# A nanobody against a DUF3006 domain-containing protein

The starting design is a nanobody that lays its three CDR loops across the strands of a DUF3006 domain-containing protein from Bacillota. Every structure and binding outcome here is computed, and none has been measured.

Target: MRYIVDRQENGQFLLLGENGDRLLLSPDQINGRAHEGAVVDRSEDGVFTVNLEAEHTLRQEAKDTLQRLFQRSKDS

Starting nanobody: QVQLVESGGGLVRTGGSLRLSCAASGSSVSDEPRKWYRQAPGLQREWIATISRRGIVFYASSVEGRFTGSRENEETVYLYLNNLEPEDTAVYYCEVFSMSEEVSYWGQGTQVTVSS

Predicted starting complex, target first:
Amino acid sequence: MRYIVDRQENGQFLLLGENGDRLLLSPDQINGRAHEGAVVDRSEDGVFTVNLEAEHTLRQEAKDTLQRLFQRSKDS
Amino acid sequence: QVQLVESGGGLVRTGGSLRLSCAASGSSVSDEPRKWYRQAPGLQREWIATISRRGIVFYASSVEGRFTGSRENEETVYLYLNNLEPEDTAVYYCEVFSMSEEVSYWGQGTQVTVSS
């Protein structure tokens, strides 16, 4: 199960799940260092782990989309 | 005081489209994530979409590909309903979660009716 970290406030993270779940977790409930915009995967055993590769992939996809838009504008 | 107002519902024929809106007013939670639910008569409320603070949208499989969520600004999100079917007939609700209070606020809902 995949979540995104929407925000951090008052020592808690708000996680939004791809299944519509919403969770409030403290930093000690997440393996790895979470931050706003991070991807967090929940295992079948209920362990939450930061997935830096998934976050990087999402950021790269957003960057590539912007580059395509800029390139199309220049070519027109 | 948090208030949510849904609007944009109505009567539409099969295959039609509607745009629902959810506006938060008088609220420190205006830029919080929004969730859309719907409830048909005699059925349980069904989650259909989540729109994150940053504009990322998750969809329930029942509406993916037909519905599109977007965040227009801090106060307002939209849900575009396309290719509507009679089975989409329901009251559509918007929900916001206050992180500081750990409670949800709900709008009163907007009726969507899809005729054959």

Numbering runs sequentially along each chain, without an antibody scheme. In CDR1, P33 rests on target D6, L14 and L16. In CDR2, R53 and R54 form salt bridges with target E36, while I56 and F58 cover target I4. In CDR3, F97 and M99 lie over target L14 and L24, and E95 pairs with target R22. Each mutant is made from the parent sequence, meaning the best design up to that point.

## CDR2 and its neighbours

S52V is predicted to bind far worse. The serine only grazes target I4, D6 and L16, and with valine the nanobody cannot be placed reliably. A branched side chain may be too bulky for this spot.

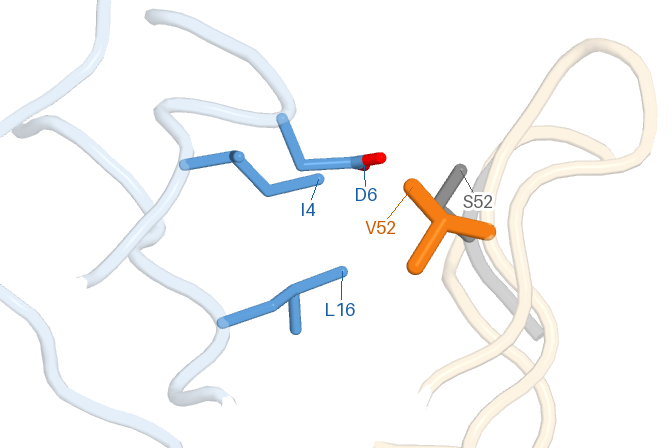
S52V laid onto the parent's pose near target I4, D6 and L16, with the old side chain gray, the new one orange and target residues blue. The close-ups each come from a single predicted structure, whose polar contacts are dashed; a bond that most other predictions lack is treated as absent in the text.

Together, D31S, R54L and F58W are predicted to be harmful. Binder position 31 loses a glancing contact with target R7, and L54 rests against target E36 without the arginine's salt bridge. W58 reaches target R2 and L58 but leaves L16. The lost charge pair may matter, though no edit can be singled out.

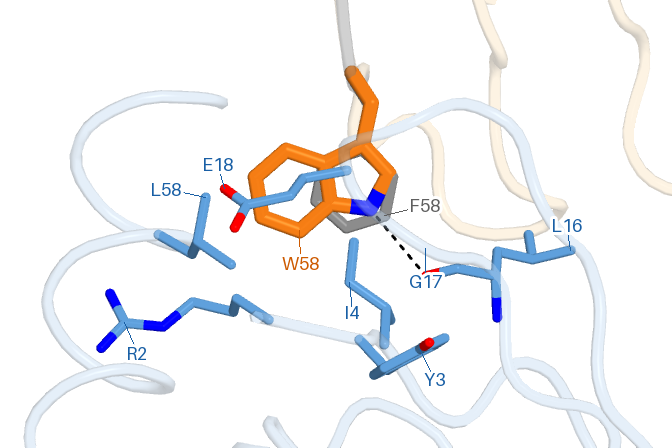
F58W, with the old binder laid onto the new pose, among target R2, I4, L16, E18 and L58.

The mutant with I56T, Y59L, F97G and S104E is predicted to bind much worse, and it finds no convincing pose. In the parent sequence, I56 touches target I4, Y59 skims target E18, F97 covers target L14, R22 and L24, and S104 hydrogen-bonds to that same arginine. Stripping the ring from the leucine patch is one plausible cost.

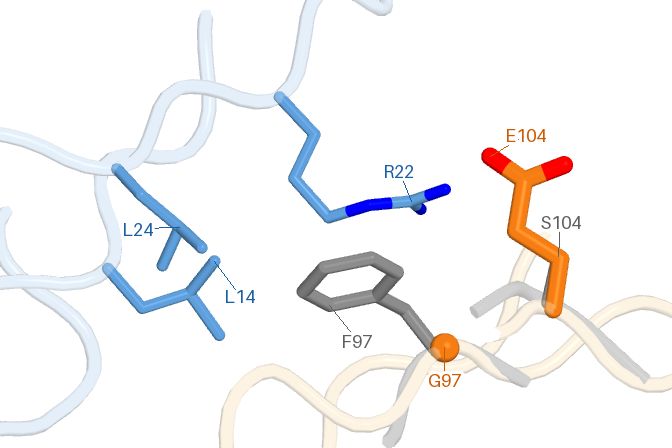
F97G and S104E laid onto the parent's pose beside target L14, R22 and L24.

Combining S52V, R53L and I56D is predicted to be very harmful. No dependable complex emerges, as with S52V alone. In addition, leucine cannot reproduce R53's salt bridges to target D6 and E36, and aspartate would put a charge against the nonpolar target I4.

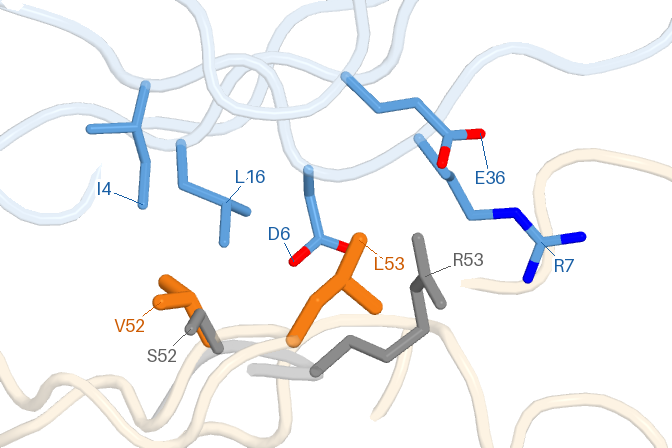
R53L and S52V laid onto the parent's pose near target I4, D6, L16 and E36.

R54F is predicted to bind far better, and this mutant becomes the parent sequence. Where the arginine paired with target E36, the ring nestles against target I4, D6, E36, G37 and R59. Binder I56 now also reaches L58 and R59 on a target helix, although binder E32 loses its salt bridge to target R7. Broad packing between strand and helix seems to be worth more here than a charge pair.

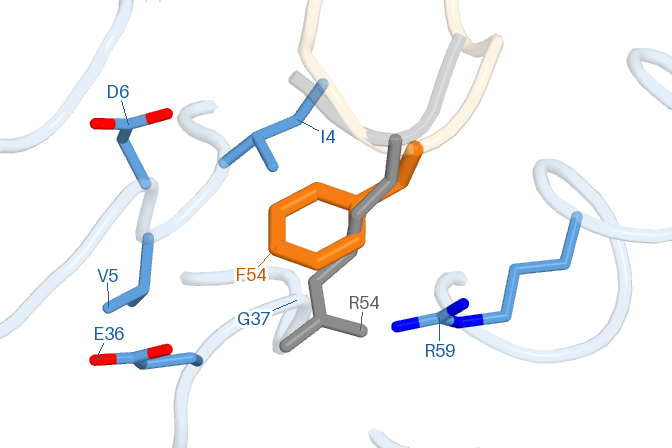
R54F, with the old binder laid onto the new pose, among target I4, D6, E36, G37 and R59.

## Around target E36 and R22

With F54L, E95R and F97Y, predicted binding is far worse and the placement becomes uncertain. Leucine removes the ring beside target E36 and G37, while tyrosine adds a hydroxyl to the ring over target L14. E95R turns the salt-bridge partner of target R22 into a like charge, which would be expected to repel it.

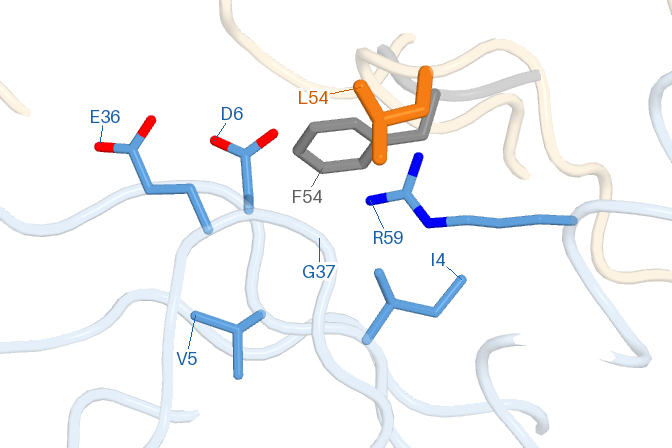
F54L laid onto the parent's pose near target I4, D6, E36, G37 and R59.

S52N, R53K and F54P are together predicted to do great harm. They alter a serine lying close to target I4 and L16, an arginine holding target D6 and E36, and the ring that reaches target R59. Proline may also distort the loop, but there is no trustworthy pose to confirm that.

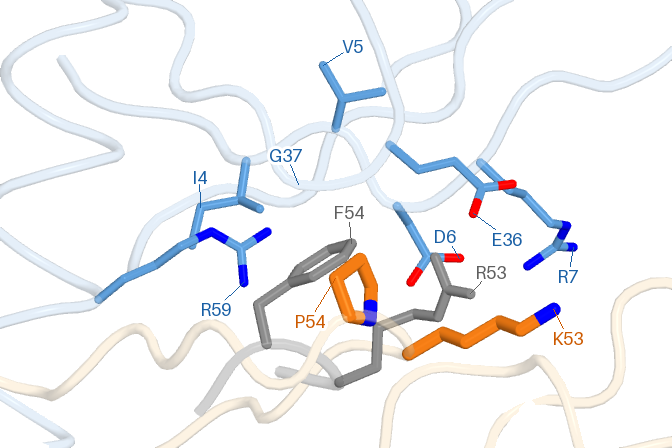
F54P and R53K beside target D6, R7, E36, G37 and R59.

The mutant carrying K35Q, R53Y and E95T is predicted to bind much worse. Q35 keeps the hydrogen bond to the backbone of target G20 and adds one to target R22. However, T95 no longer holds that arginine, and Y53 gives up the salt bridge to target E36, keeping only a hydrogen bond from its own backbone to target D6. The lost charge pairs probably outweigh the gain.

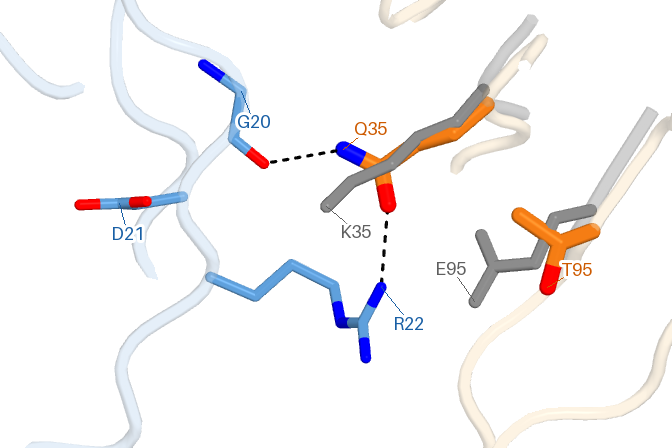
K35Q and E95T beside target G20, D21 and R22.

For D31G, F54Y and I56P, the prediction is far worse binding. G31 loses the salt bridge that D31 makes with target R7 in this parent sequence. Y54 hydrogen-bonds to the backbone of target D6 but leaves target I4 and R59, and binder R53 lets go of target D6 and E36. P56 keeps the isoleucine's partners, though either it or the new hydroxyl could have shifted the loop.

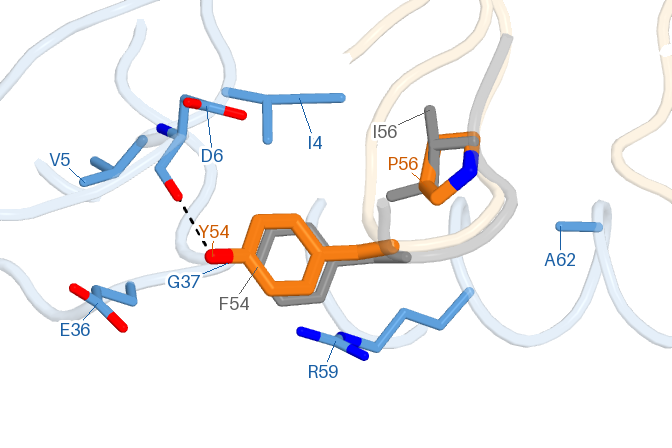
F54Y and I56P among target I4, D6, E36, G37 and R59.

## CDR3 and CDR1

S98L is predicted to be harmless but no help, so the parent sequence stays. Neither side chain has a lasting contact with the target. Hydrogen bonds appear from the backbone of binder S100 to target E9 and from binder S104 to target R22, without evident benefit.

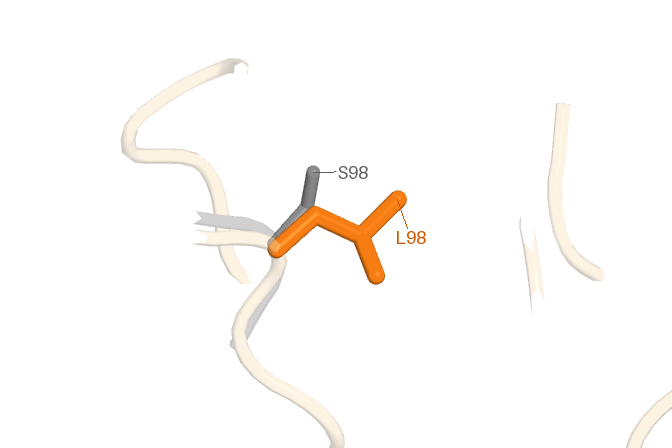
S98L, with no target residue close enough to be drawn.

The combination of P33S, F97Y and E101R is predicted to bind better, and all three edits are carried forward. S33 replaces proline's packing against target D6 and L16 with a hydrogen bond to that aspartate, and binder E32 regains its salt bridge to target R7. Y97 covers target L14 and R22 as before, while position 101 stays clear of the target. A small hydroxyl suits a carboxylate, making S33 an attractive explanation, but its effect is not isolated.

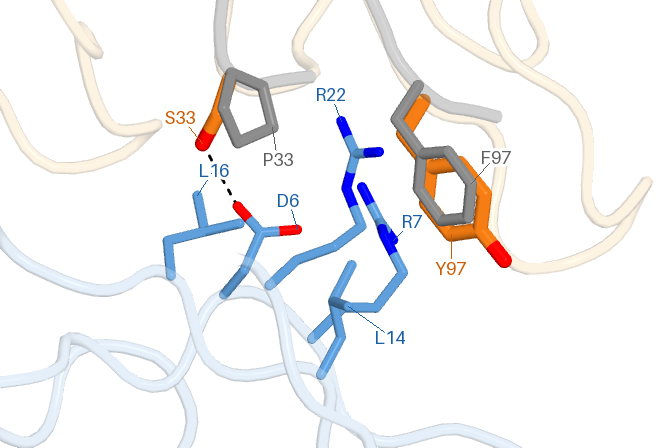
F97Y and P33S near target D6, R7, L14, L16 and R22.

S98D leaves predicted binding about the same and is not kept here. Like serine and leucine, aspartate finds no steady partner on the target, which suggests that this position tolerates quite different chemistry.

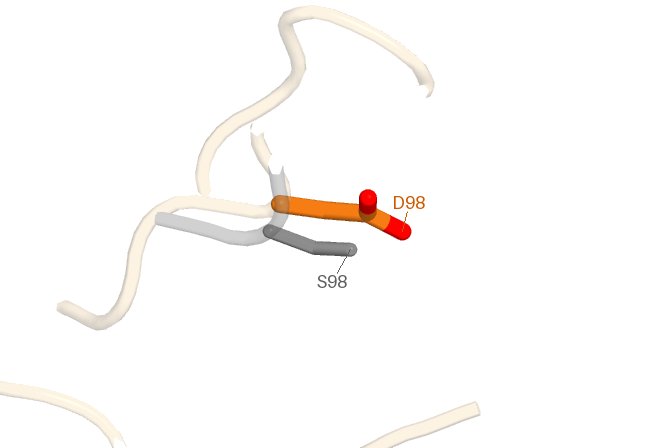
S98D, with no target residue within drawing distance.

## The loops around target I4, D6 and R22

F54L alone is predicted to be very harmful. Leucine loses the ring's contacts with target I4 and D6 and merely brushes target E36, G37 and R59. Binder I56 also comes off target R59, and framework T68 off target L69. Hydrophobicity alone appears insufficient: the site seems to need the size and flat face of the ring.

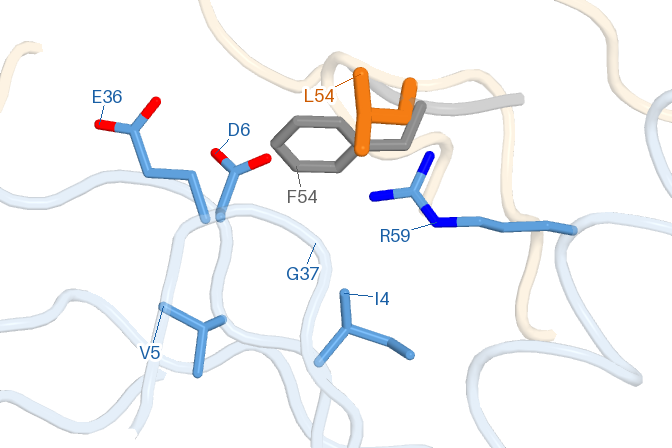
F54L among target I4, D6, E36, G37 and R59.

Taken together, E32G, S52G, S98D and S104D are predicted to be helpful, and they enter the parent sequence. G32 gives up a salt bridge to target R7 but removes an acid from beside target D6, to which binder S33 adds a backbone hydrogen bond. D104 turns a faint contact with target R22 into a salt bridge, and G52 just touches target I4. Better charge matching at positions 32 and 104 may explain the gain, even though D98 sits near the acidic target E9 and F54 leaves target I4 and D6.

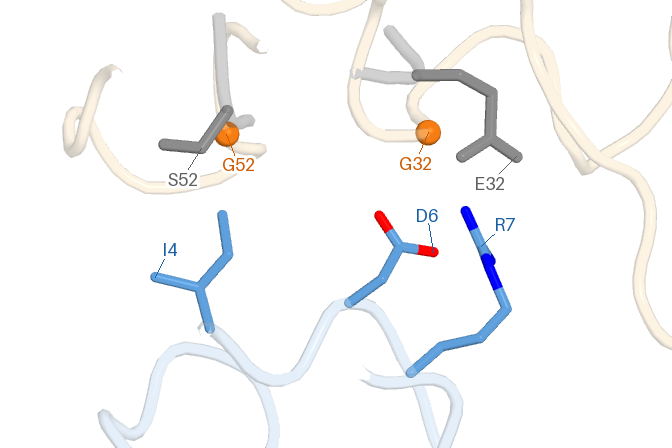
E32G and S52G near target I4, D6 and R7.

The mutant with G32L, S33E and F58T is predicted to bind far worse, and its position on the target is unresolved. E33 would put an acid where serine hydrogen-bonded to target D6, and L32 adds bulk next door. Threonine is probably too small to replace F58 across target R2, Y3, I4, G17 and E18.

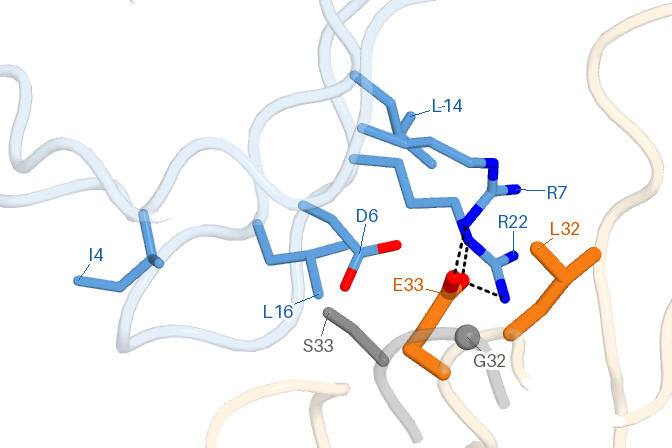
S33E and G32L near target D6, R7, L14 and L16.

G52S, F54L, Y97F and D104S make predicted binding much worse. Positions 52 and 97 keep their contacts, but S104 loses the salt bridge to target R22, and L54 retains target G37 while leaving E36 and R59. Binder I56 again slips off target R59, echoing F54L alone, so that edit probably accounts for much of the loss.

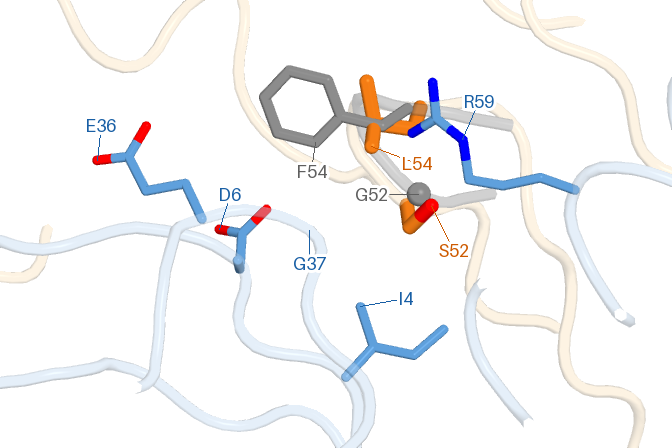
F54L and G52S beside target I4, D6, E36, G37 and R59.

With F58L, Y97D, S100Y and D104S, the nanobody is predicted to bind worse. Binder L58 keeps most of the ring's partners but loses target E18. D97 takes over the salt bridge to target R22 from position 104 while uncovering target L14, and Y100 gains a hydrogen bond to target N10. The new polar contacts apparently fail to repay the lost packing.

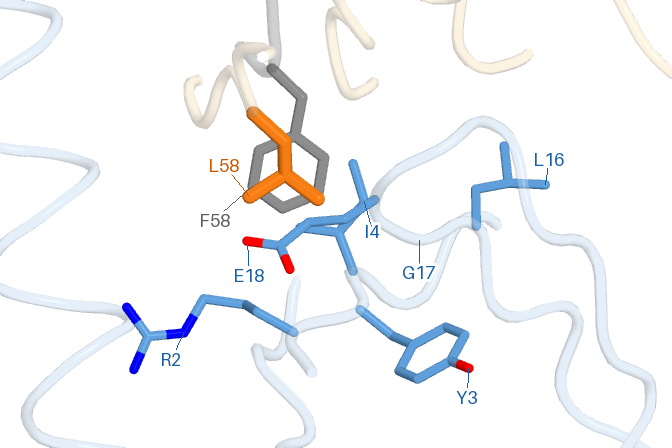
F58L among target R2, Y3, I4, G17 and E18.

Combining S33P, G52S and F54L is predicted to be strongly harmful. P33 returns to resting on target D6 and L16, without serine's hydrogen bonds, and S52 only skims target L16. L54 hardly reaches target G37 and R59, and binder I56 once more loses that arginine. The missing ring is the likeliest cause, perhaps compounded by the proline.

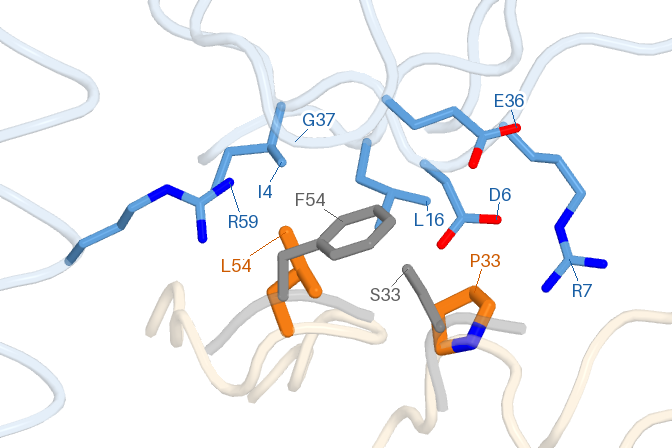
S33P and F54L near target D6, L16, E36, G37 and R59.

## The whole interface

The best design is the mutant that added E32G, S52G, S98D and S104D to the earlier R54F, P33S, F97Y and E101R. It is predicted to bind far better than the start, with a confidently modelled interface.

Best design: QVQLVESGGGLVRTGGSLRLSCAASGSSVSDGSRKWYRQAPGLQREWIATIGRFGIVFYASSVEGRFTGSRENEETVYLYLNNLEPEDTAVYYCEVYDMSREVDYWGQGTQVTVSS

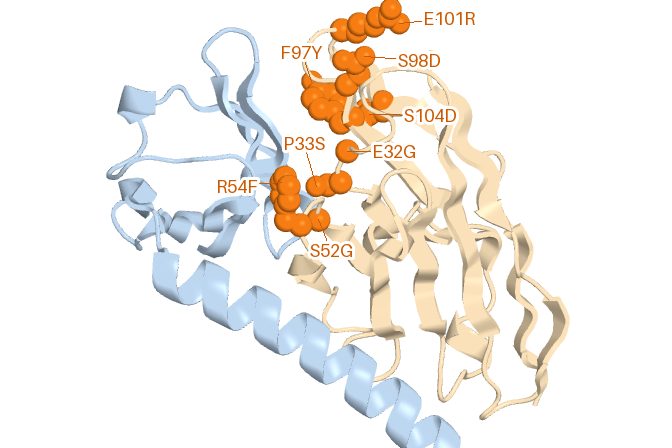
The whole final complex, with the target pale blue, the binder pale orange and side chains that differ from the start as orange spheres.

The predictions most clearly favor phenylalanine at binder position 54, against target E36, G37 and R59. Arginine and leucine are each predicted to bind far worse there, and tyrosine and proline appear only in losing combinations. Around that ring, the favored design has R53 holding target D6 and E36, I56 spanning target I4 and the helix, and F58 lying across target R2 to I4. Framework T68, S70 and Y80 extend the interface onto target L66, L69 and F70, though they were never edited.

Elsewhere the evidence comes mostly from combined edits. It favors a small hydrogen-bond donor at binder position 33 for target D6, an aromatic ring at 97 over target L14 beside the unedited M99, and acids at 95 and 104 for target R22. Binder positions 32 and 52 do well with glycine, while 98 is tolerant. The predictions argue against valine at 52, shrinking the rings at 54, 58 or 97, and placing an acid beside target D6 or a further base beside target R22.